Target, a DUF7660 family protein from an unclassified Bartonella (possibly a single domain of it): MEIKTHQDFCKKLYELGDEFVLAKEQLAEKLKTNAWVDEASGWVNFDVQSFLHAIARYIEDMAQLTEENAVFPQNVIKNIDDIDWQRFYQFIVAGKGYE

Starting design, a 94-residue minibinder: SAEVEEAIDAELGEVEAEAEDPEEFREFREAVRRRLRRFAVLFKKAIAEGDPLEQEIAFDVAFFSLLRLNRRYPKRYVKAALYALFRLRGALLQ

Folding the sequences together gives this model.
Amino acid sequence: MEIKTHQDFCKKLYELGDEFVLAKEQLAEKLKTNAWVDEASGWVNFDVQSFLHAIARYIEDMAQLTEENAVFPQNVIKNIDDIDWQRFYQFIVAGKGYE
Amino acid sequence: SAEVEEAIDAELGEVEAEAEDPEEFREFREAVRRRLRRFAVLFKKAIAEGDPLEQEIAFDVAFFSLLRLNRRYPKRYVKAALYALFRLRGALLQ
């Protein structure tokens, strides 16, 4: 599904949050059994600090992508700074305290 | 998963045979395995849901996650791991 509207984006955020809850439950169950289980939820960042820092690292790595070194050249973000970074930051910061 | 182990064995075997430090390579192999398993979980889910956007995201995140290993490991190790990712993607799409 393409993400075109704020409704699409919000729906994806709720789905991602629900997925995180399930990933935490799966991790908790694995720890109770004291077994090394090979199943992965697809999540590795279970706290806010790790999650935010991973996003920043990913953006930095993508920003260094060029057409010469891209696996998918069509994914190179030309004019990465056309993104409204200040608005994006505002949304992230709202998550700190918005109820 | 069988596909993850097959991709690792197929692409990392030659580099393993040439590794000067077997313990370093074993650590690298485990790092690759964890990343490919995460990819496989997310990619299979995206295929099952018919979601090409999530397929692309899962692949790109896996690609950069492996590429970042170059901060600690030789380029030839990481290149083999990227080939393993491409092989695994192809296997999962069948």

The site combined a helical surface of the target, bearing Arg57, Tyr58, Asp61 and Met62, with the loop around Gly42 and a patch formed by the N-terminus and Lys12. The starting binder met the loop with helix 2 and the other parts mainly with helix 3. All structures and binding outcomes here came from computational prediction, and none was measured.

Each round mutated the baseline, the best binder so far, which was initially the starting design.

## Round 1: positions 37, 56 and 68

The mutations were Arg37→Tyr, Glu56→Ala and Arg68→Asp. Arg37 had formed a salt bridge with target Asp38, and Arg68 another with target Asp61 while lying against target Arg57. Glu56 had no lasting contact.

The variant underperformed heavily in silico and could not be placed reliably on the target. Losing both arginines, and putting an acid near target Asp61, probably spoiled the charge pairing.

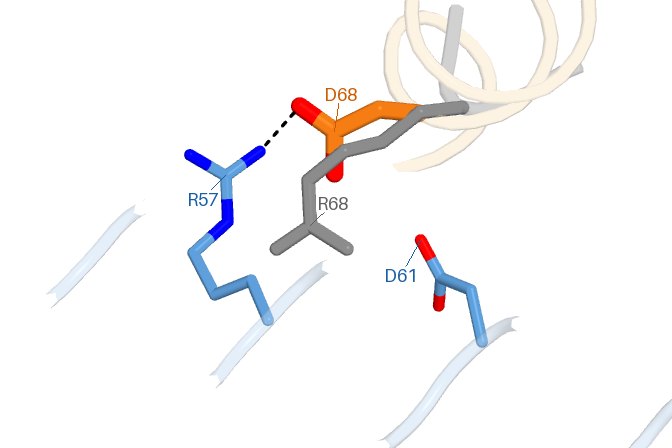
Arg68→Asp beside target Arg57 and Asp61, with the old side chain gray, the new one orange and target residues blue. The close-ups each come from a single predicted structure, whose polar contacts are dashed; only those that persist from model to model count as bonds in the text.

## Round 2: positions 33, 54 and 61

Arg33→Val, Glu54→Gln and Val61→Leu were tried together. Arg33 had made no regular contact, Glu54 had paired with target Lys12, and Val61 had rested on target Tyr58.

The set was predicted to be deleterious, and its binding position was uncertain. Neutral glutamine cannot form a salt bridge, and leucine may have crowded the tyrosine.

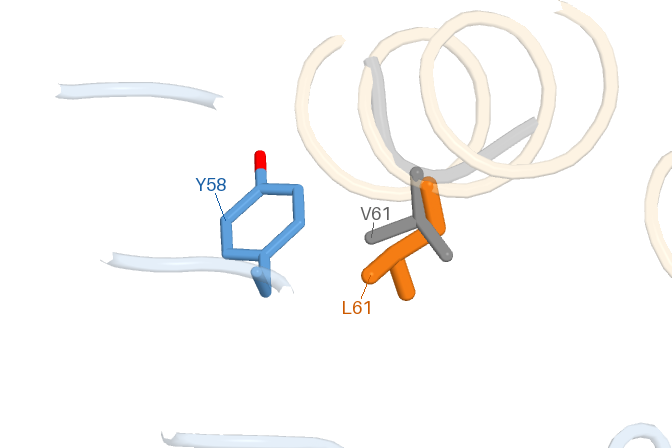
Val61→Leu near target Tyr58, with the variant overlaid on the baseline's pose.

## Round 3: positions 38 and 56

Arg38→Lys changed a residue lying against target Gly42 and Val44, and Glu56→Gln changed one without a stable partner.

This pair underperformed in silico, with no dependable docking. Lysine kept the charge, so arginine's broad, flat end group may have mattered against the loop, though Gln56 could also have contributed.

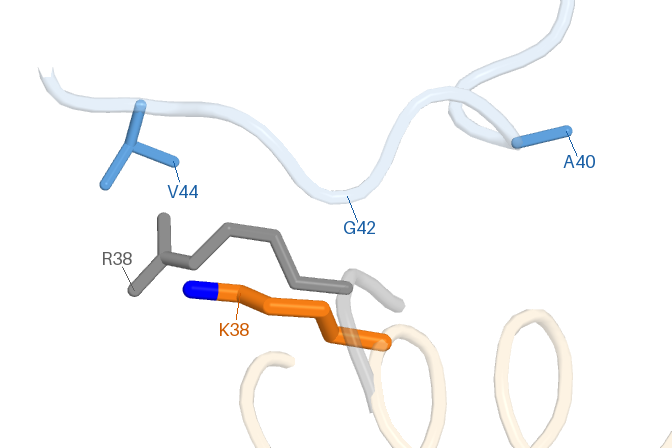
Arg38→Lys near target Ala40, Gly42 and Val44.

## Round 4: positions 38, 60 and 64

This round combined Arg38→Glu, Asp60→Asn and Phe64→Trp. Arg38 had touched the target's Gly42 loop, Asp60 had hydrogen-bonded to target Asn75, and Phe64 had nestled among target Tyr58, Asp61, Met62 and Leu65.

The prediction was strongly deleterious. No trustworthy complex emerged, leaving the charge changes and the larger ring all as possible causes.

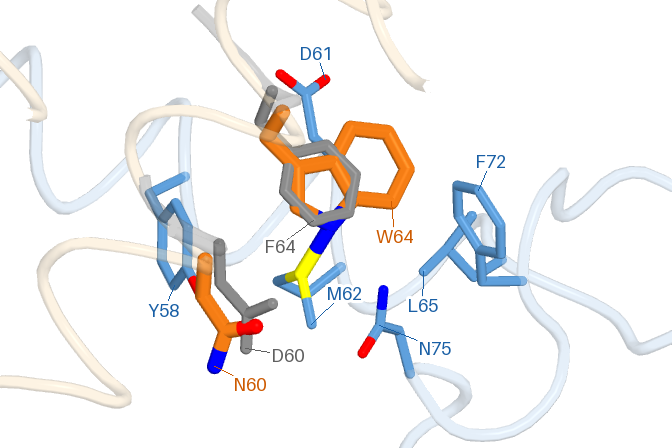
Phe64→Trp and Asp60→Asn with target Tyr58, Asp61, Met62, Leu65, Phe72 and Asn75.

## Round 5: positions 59, 64 and 68

Phe59→Gln, at a position with no consistent contact, accompanied Phe64→Trp and Arg68→Val. Phe64 and Arg68 had both engaged the target helix around Asp61.

The variant underperformed in silico, and its placement was again unresolved. Valine could not have kept the salt bridge, and tryptophan may have been too bulky.

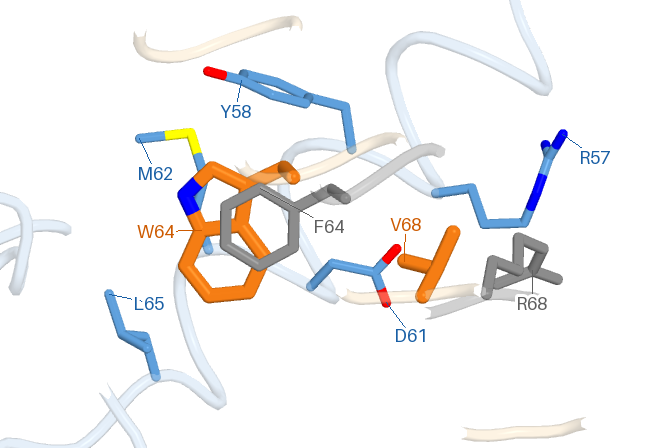
Phe64→Trp and Arg68→Val with target Arg57, Tyr58, Asp61, Met62 and Leu65.

## Round 6: positions 67 and 86

Leu67→Phe in helix 3 was paired with Phe86→Gln in helix 4. Neither original residue had touched the target consistently.

The pair outperformed the baseline by a wide margin in silico and replaced it. Phe67 lay against target Leu65, and Gln86 against target Phe72. Binder Phe63 also reached target Leu65, binder Tyr83 met target Val71, and binder Leu53 met target Met1. Wider coverage of nonpolar surface probably explained the gain, though the two mutations' shares were unknown.

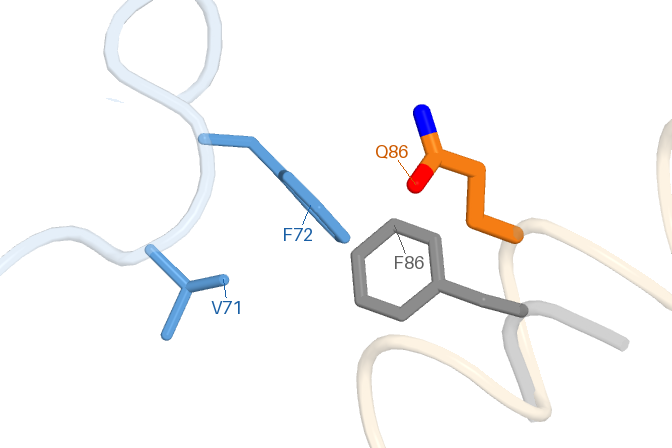
Phe86→Gln near target Val71 and Phe72.

## Round 7: positions 44 and 70

Lys44→Arg and Asn70→Arg replaced residues that had lacked steady partners on the target.

They were predicted to be beneficial and were carried forward. Arg44 still had no partner, but Arg70 formed a salt bridge with target Asp61 and a hydrogen bond with target Gln64. Binder Phe67 settled against those same residues, and binder Lys45 paired with target Glu19. Arg70, long and positive beside an acid, seemed the likelier contributor.

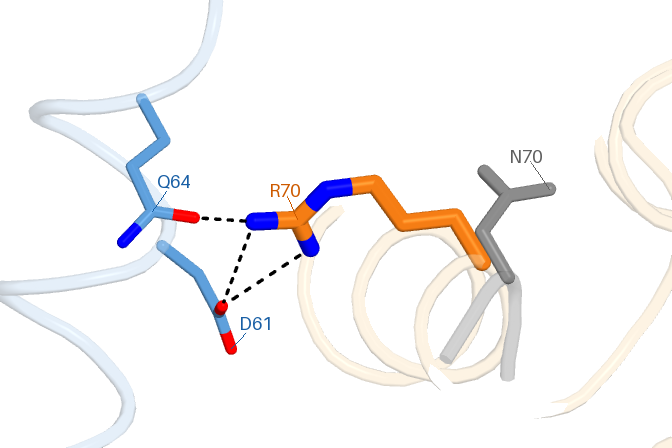
Asn70→Arg near target Asp61 and Gln64.

## Round 8: positions 42, 64 and 82

The mutations were Leu42→Trp, Phe64→Trp and Leu82→Val. Leu42 had contacted target Gly42, Phe64 the pocket beside target Tyr58, and Leu82 target Val71.

In silico, the variant fell far short of the baseline. Trp42 lost the loop, Val82 met target Phe72 instead, and Trp64 kept the old neighbors. Binder Asp60 lost its hydrogen bond, and binder Phe63 left target Leu65, suggesting that the larger rings disturbed the fit.

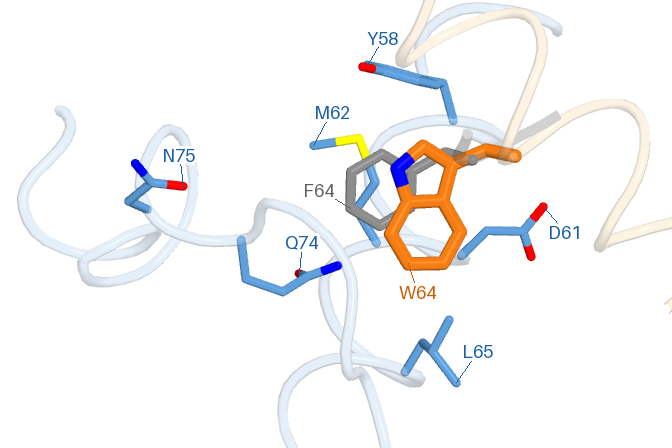
Phe64→Trp with target Tyr58, Asp61, Met62, Leu65, Gln74 and Asn75.

## Round 9: positions 41 and 53

Val41→Arg and Leu53→Phe came next. Val41 had by then been resting on target Glu39 and Ser41, and Leu53 on target Met1 and Ile3.

The result was predicted to be neutral, and the baseline stayed. Arg41 only grazed the loop, while Phe53 covered target Met1 and Glu2. Salt bridges from binder Lys45 and Asp51 disappeared, so they were either dispensable or offset by other changes.

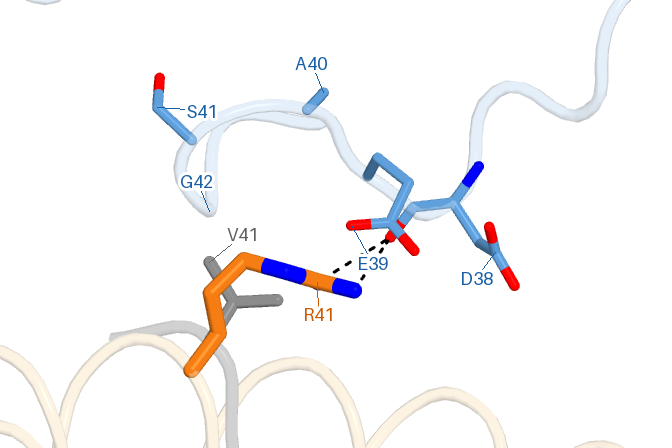
Val41→Arg beside target residues Asp38 through Gly42.

## Round 10: positions 59 and 79

Phe59→Arg and Lys79→Ile altered residues that had been touching target Phe72 and Val71, respectively.

Performance in silico was essentially unchanged, and neither was kept. Arg59 made no lasting contact, while Ile79 still met target Val71, probably standing in for lysine's hydrocarbon stem.

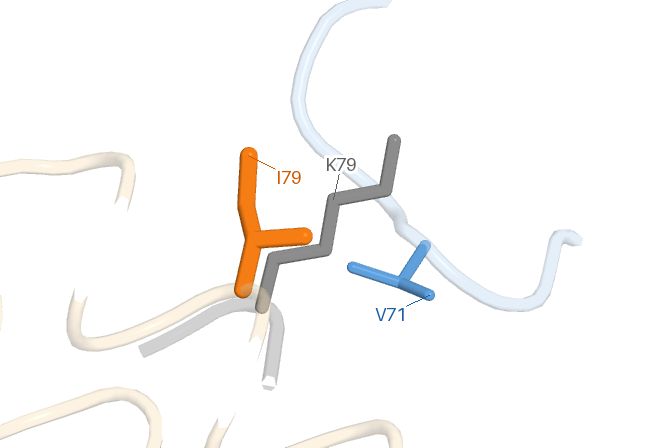
Lys79→Ile beside target Val71.

## Round 11: positions 65 and 67

Ser65→Ala was combined with Phe67→Arg. Ser65 had no regular partner, whereas Phe67 had spanned target Asp61, Gln64, Leu65 and Asn69.

The combination was predicted to be deleterious. Ala65 stayed out of contact, Arg67 retained only target Leu65, and binder Arg70 lost its salt bridge and hydrogen bond. The ring may have supported that polar network, which another nearby positive charge could have disrupted.

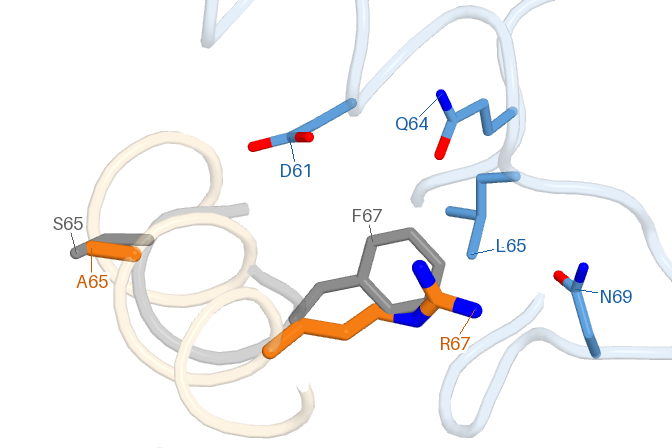
Phe67→Arg and Ser65→Ala with target Asp61, Gln64, Leu65 and Asn69.

## Round 12: positions 54 and 64

Glu54→Arg reversed the charge paired with target Lys12, and Phe64→Leu shrank the side chain beside target Tyr58.

The variant underperformed severely in silico. Arg54 turned to target Glu19, and the salt bridges from binder Lys45 and Asp51 were lost. Leu64 kept the same neighbors but may have filled the space less well, while target Lys12 was left without its acidic partners.

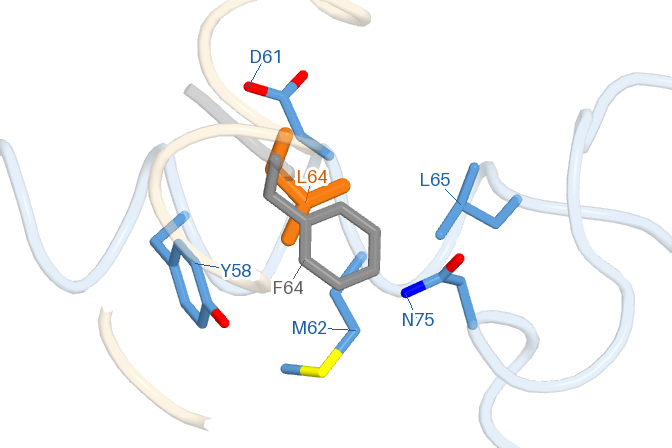
Phe64→Leu with target Tyr58, Asp61, Met62, Leu65 and Asn75.

## Round 13: positions 10, 42 and 53

This round introduced Ala10→Glu, Leu42→Val and Leu53→Phe. Ala10, in helix 1, had no target contact, Leu42 had lain against target Gly42, and Leu53 against target Met1 and Ile3.

The trio outperformed the baseline in silico and took its place. Glu10 made no steady contact, Val42 only brushed the loop, and Phe53 covered target Met1 and Glu2. Binder Asp51 lost its salt bridge. These contacts did not clearly explain the gain, particularly as Phe53 had also appeared in a neutral round.

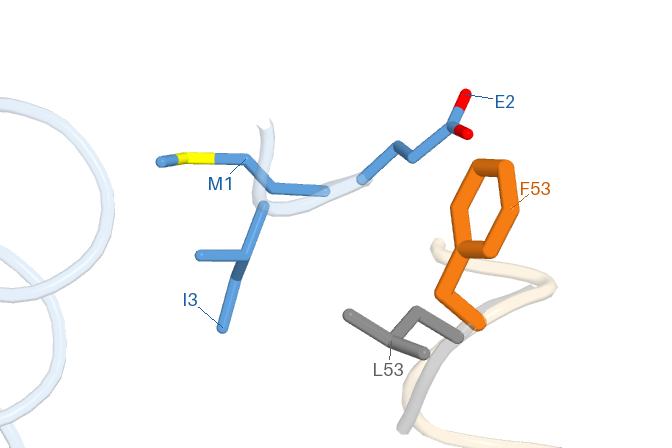
Leu53→Phe near target Met1, Glu2 and Ile3.

## Round 14: positions 42, 53 and 86

Val42→Asp, Phe53→Leu and Gln86→Leu were made together. Val42 had skimmed target Gly42, Phe53 had covered target Met1 and Glu2, and Gln86 had touched target Phe72.

The predicted effect was deleterious. Leu53 returned to target Met1 and Ile3, Leu86 kept target Phe72, and binder Asp51 regained its salt bridge. Asp42 hardly reached the loop, whose acidic residues may have disfavored it, but no cause was isolated.

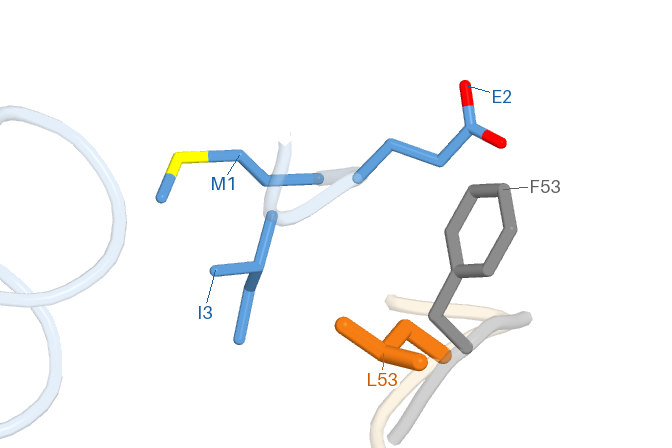
Phe53→Leu near target Met1, Glu2 and Ile3.

## Round 15: positions 37 and 64

Arg37→Lys was paired with Phe64→Leu. Arg37 had by then only grazed target Glu39, while Phe64 still occupied its pocket.

The pair underperformed in silico. Lys37 gained a salt bridge with target Asp38, and Leu64 kept the pocket contacts, but binder Phe67 lost target Asp61 and Gln64, and binder Lys79 lost target Val71. The smaller side chain at 64 may have let the neighboring packing slip.

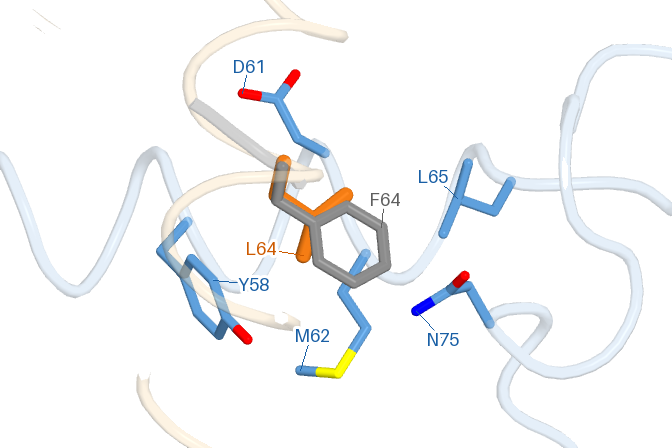
Phe64→Leu with target Tyr58, Asp61, Met62, Leu65 and Asn75.

## Round 16: positions 51 and 68

The mutations were Asp51→Trp and Arg68→Tyr. Asp51, in a binder loop, had hydrogen-bonded to the backbone of target Met1. Arg68 had lain against target Arg57 and paired with target Asp61.

They were predicted to be strongly deleterious. Both rings made only glancing contact, and binder Phe53 left the target's N-terminus. Binder Arg71 picked up a salt bridge with target Asp61, apparently too little to replace the lost interactions.

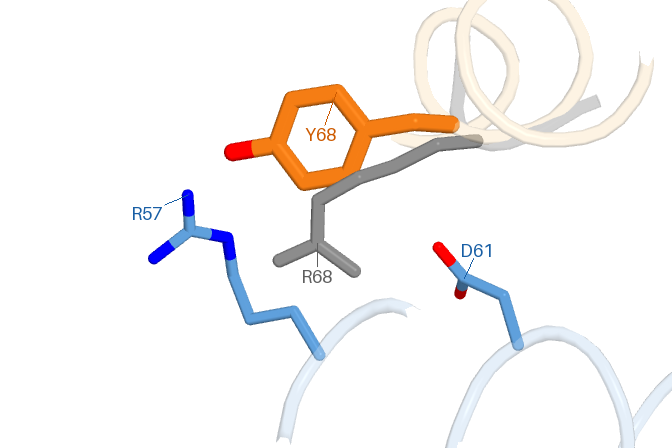
Arg68→Tyr near target Arg57 and Asp61.

## Resulting design

The best design came from round 13 and carried Ala10→Glu, Leu42→Val, Lys44→Arg, Leu53→Phe, Leu67→Phe, Asn70→Arg and Phe86→Gln. It far outperformed the starting design in silico, with a confidently predicted interface.

Final sequence: SAEVEEAIDEELGEVEAEAEDPEEFREFREAVRRRLRRFAVVFRKAIAEGDPFEQEIAFDVAFFSLFRLRRRYPKRYVKAALYALQRLRGALLQ

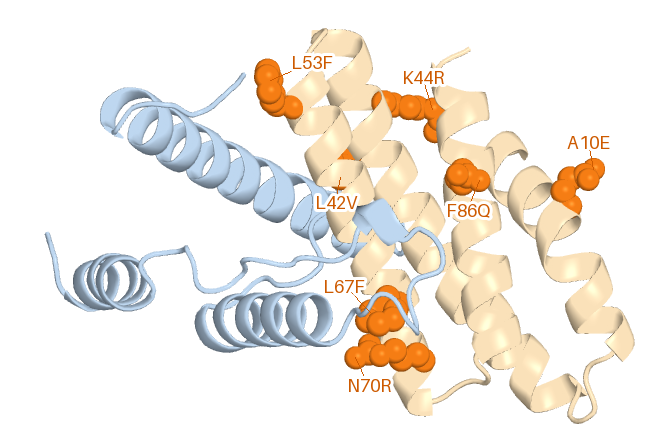
The final complex, with the target pale blue, the binder pale orange and side chains differing from the start as orange spheres.

## What the predictions favored

Since no mutation was tested alone, these preferences were inferences. The predictions favored an aromatic core on binder helix 3: Phe64 among target Tyr58, Met62 and Leu65, flanked by Phe63 and Phe67, with compact Val61 against target Tyr58. Binder Arg68 and Arg70 supplied long, positive partners for target Asp61.

Around that core, they favored binder Lys79, Leu82, Tyr83 and Gln86 covering target Val71 and Phe72, and binder Arg38 and Val41 along the Gly42 loop. Acidic binder residues suited the target's N-terminal patch, with Asp51 at the Met1 backbone and Glu54 at Lys12, alongside the binder's Phe53 ring.

The changes to avoid, each seen only in underperforming variants, were tryptophan or leucine at binder position 64, arginine at 67, tryptophan or aspartate at 42, and replacements for Arg38, Asp51, Glu54 or Arg68.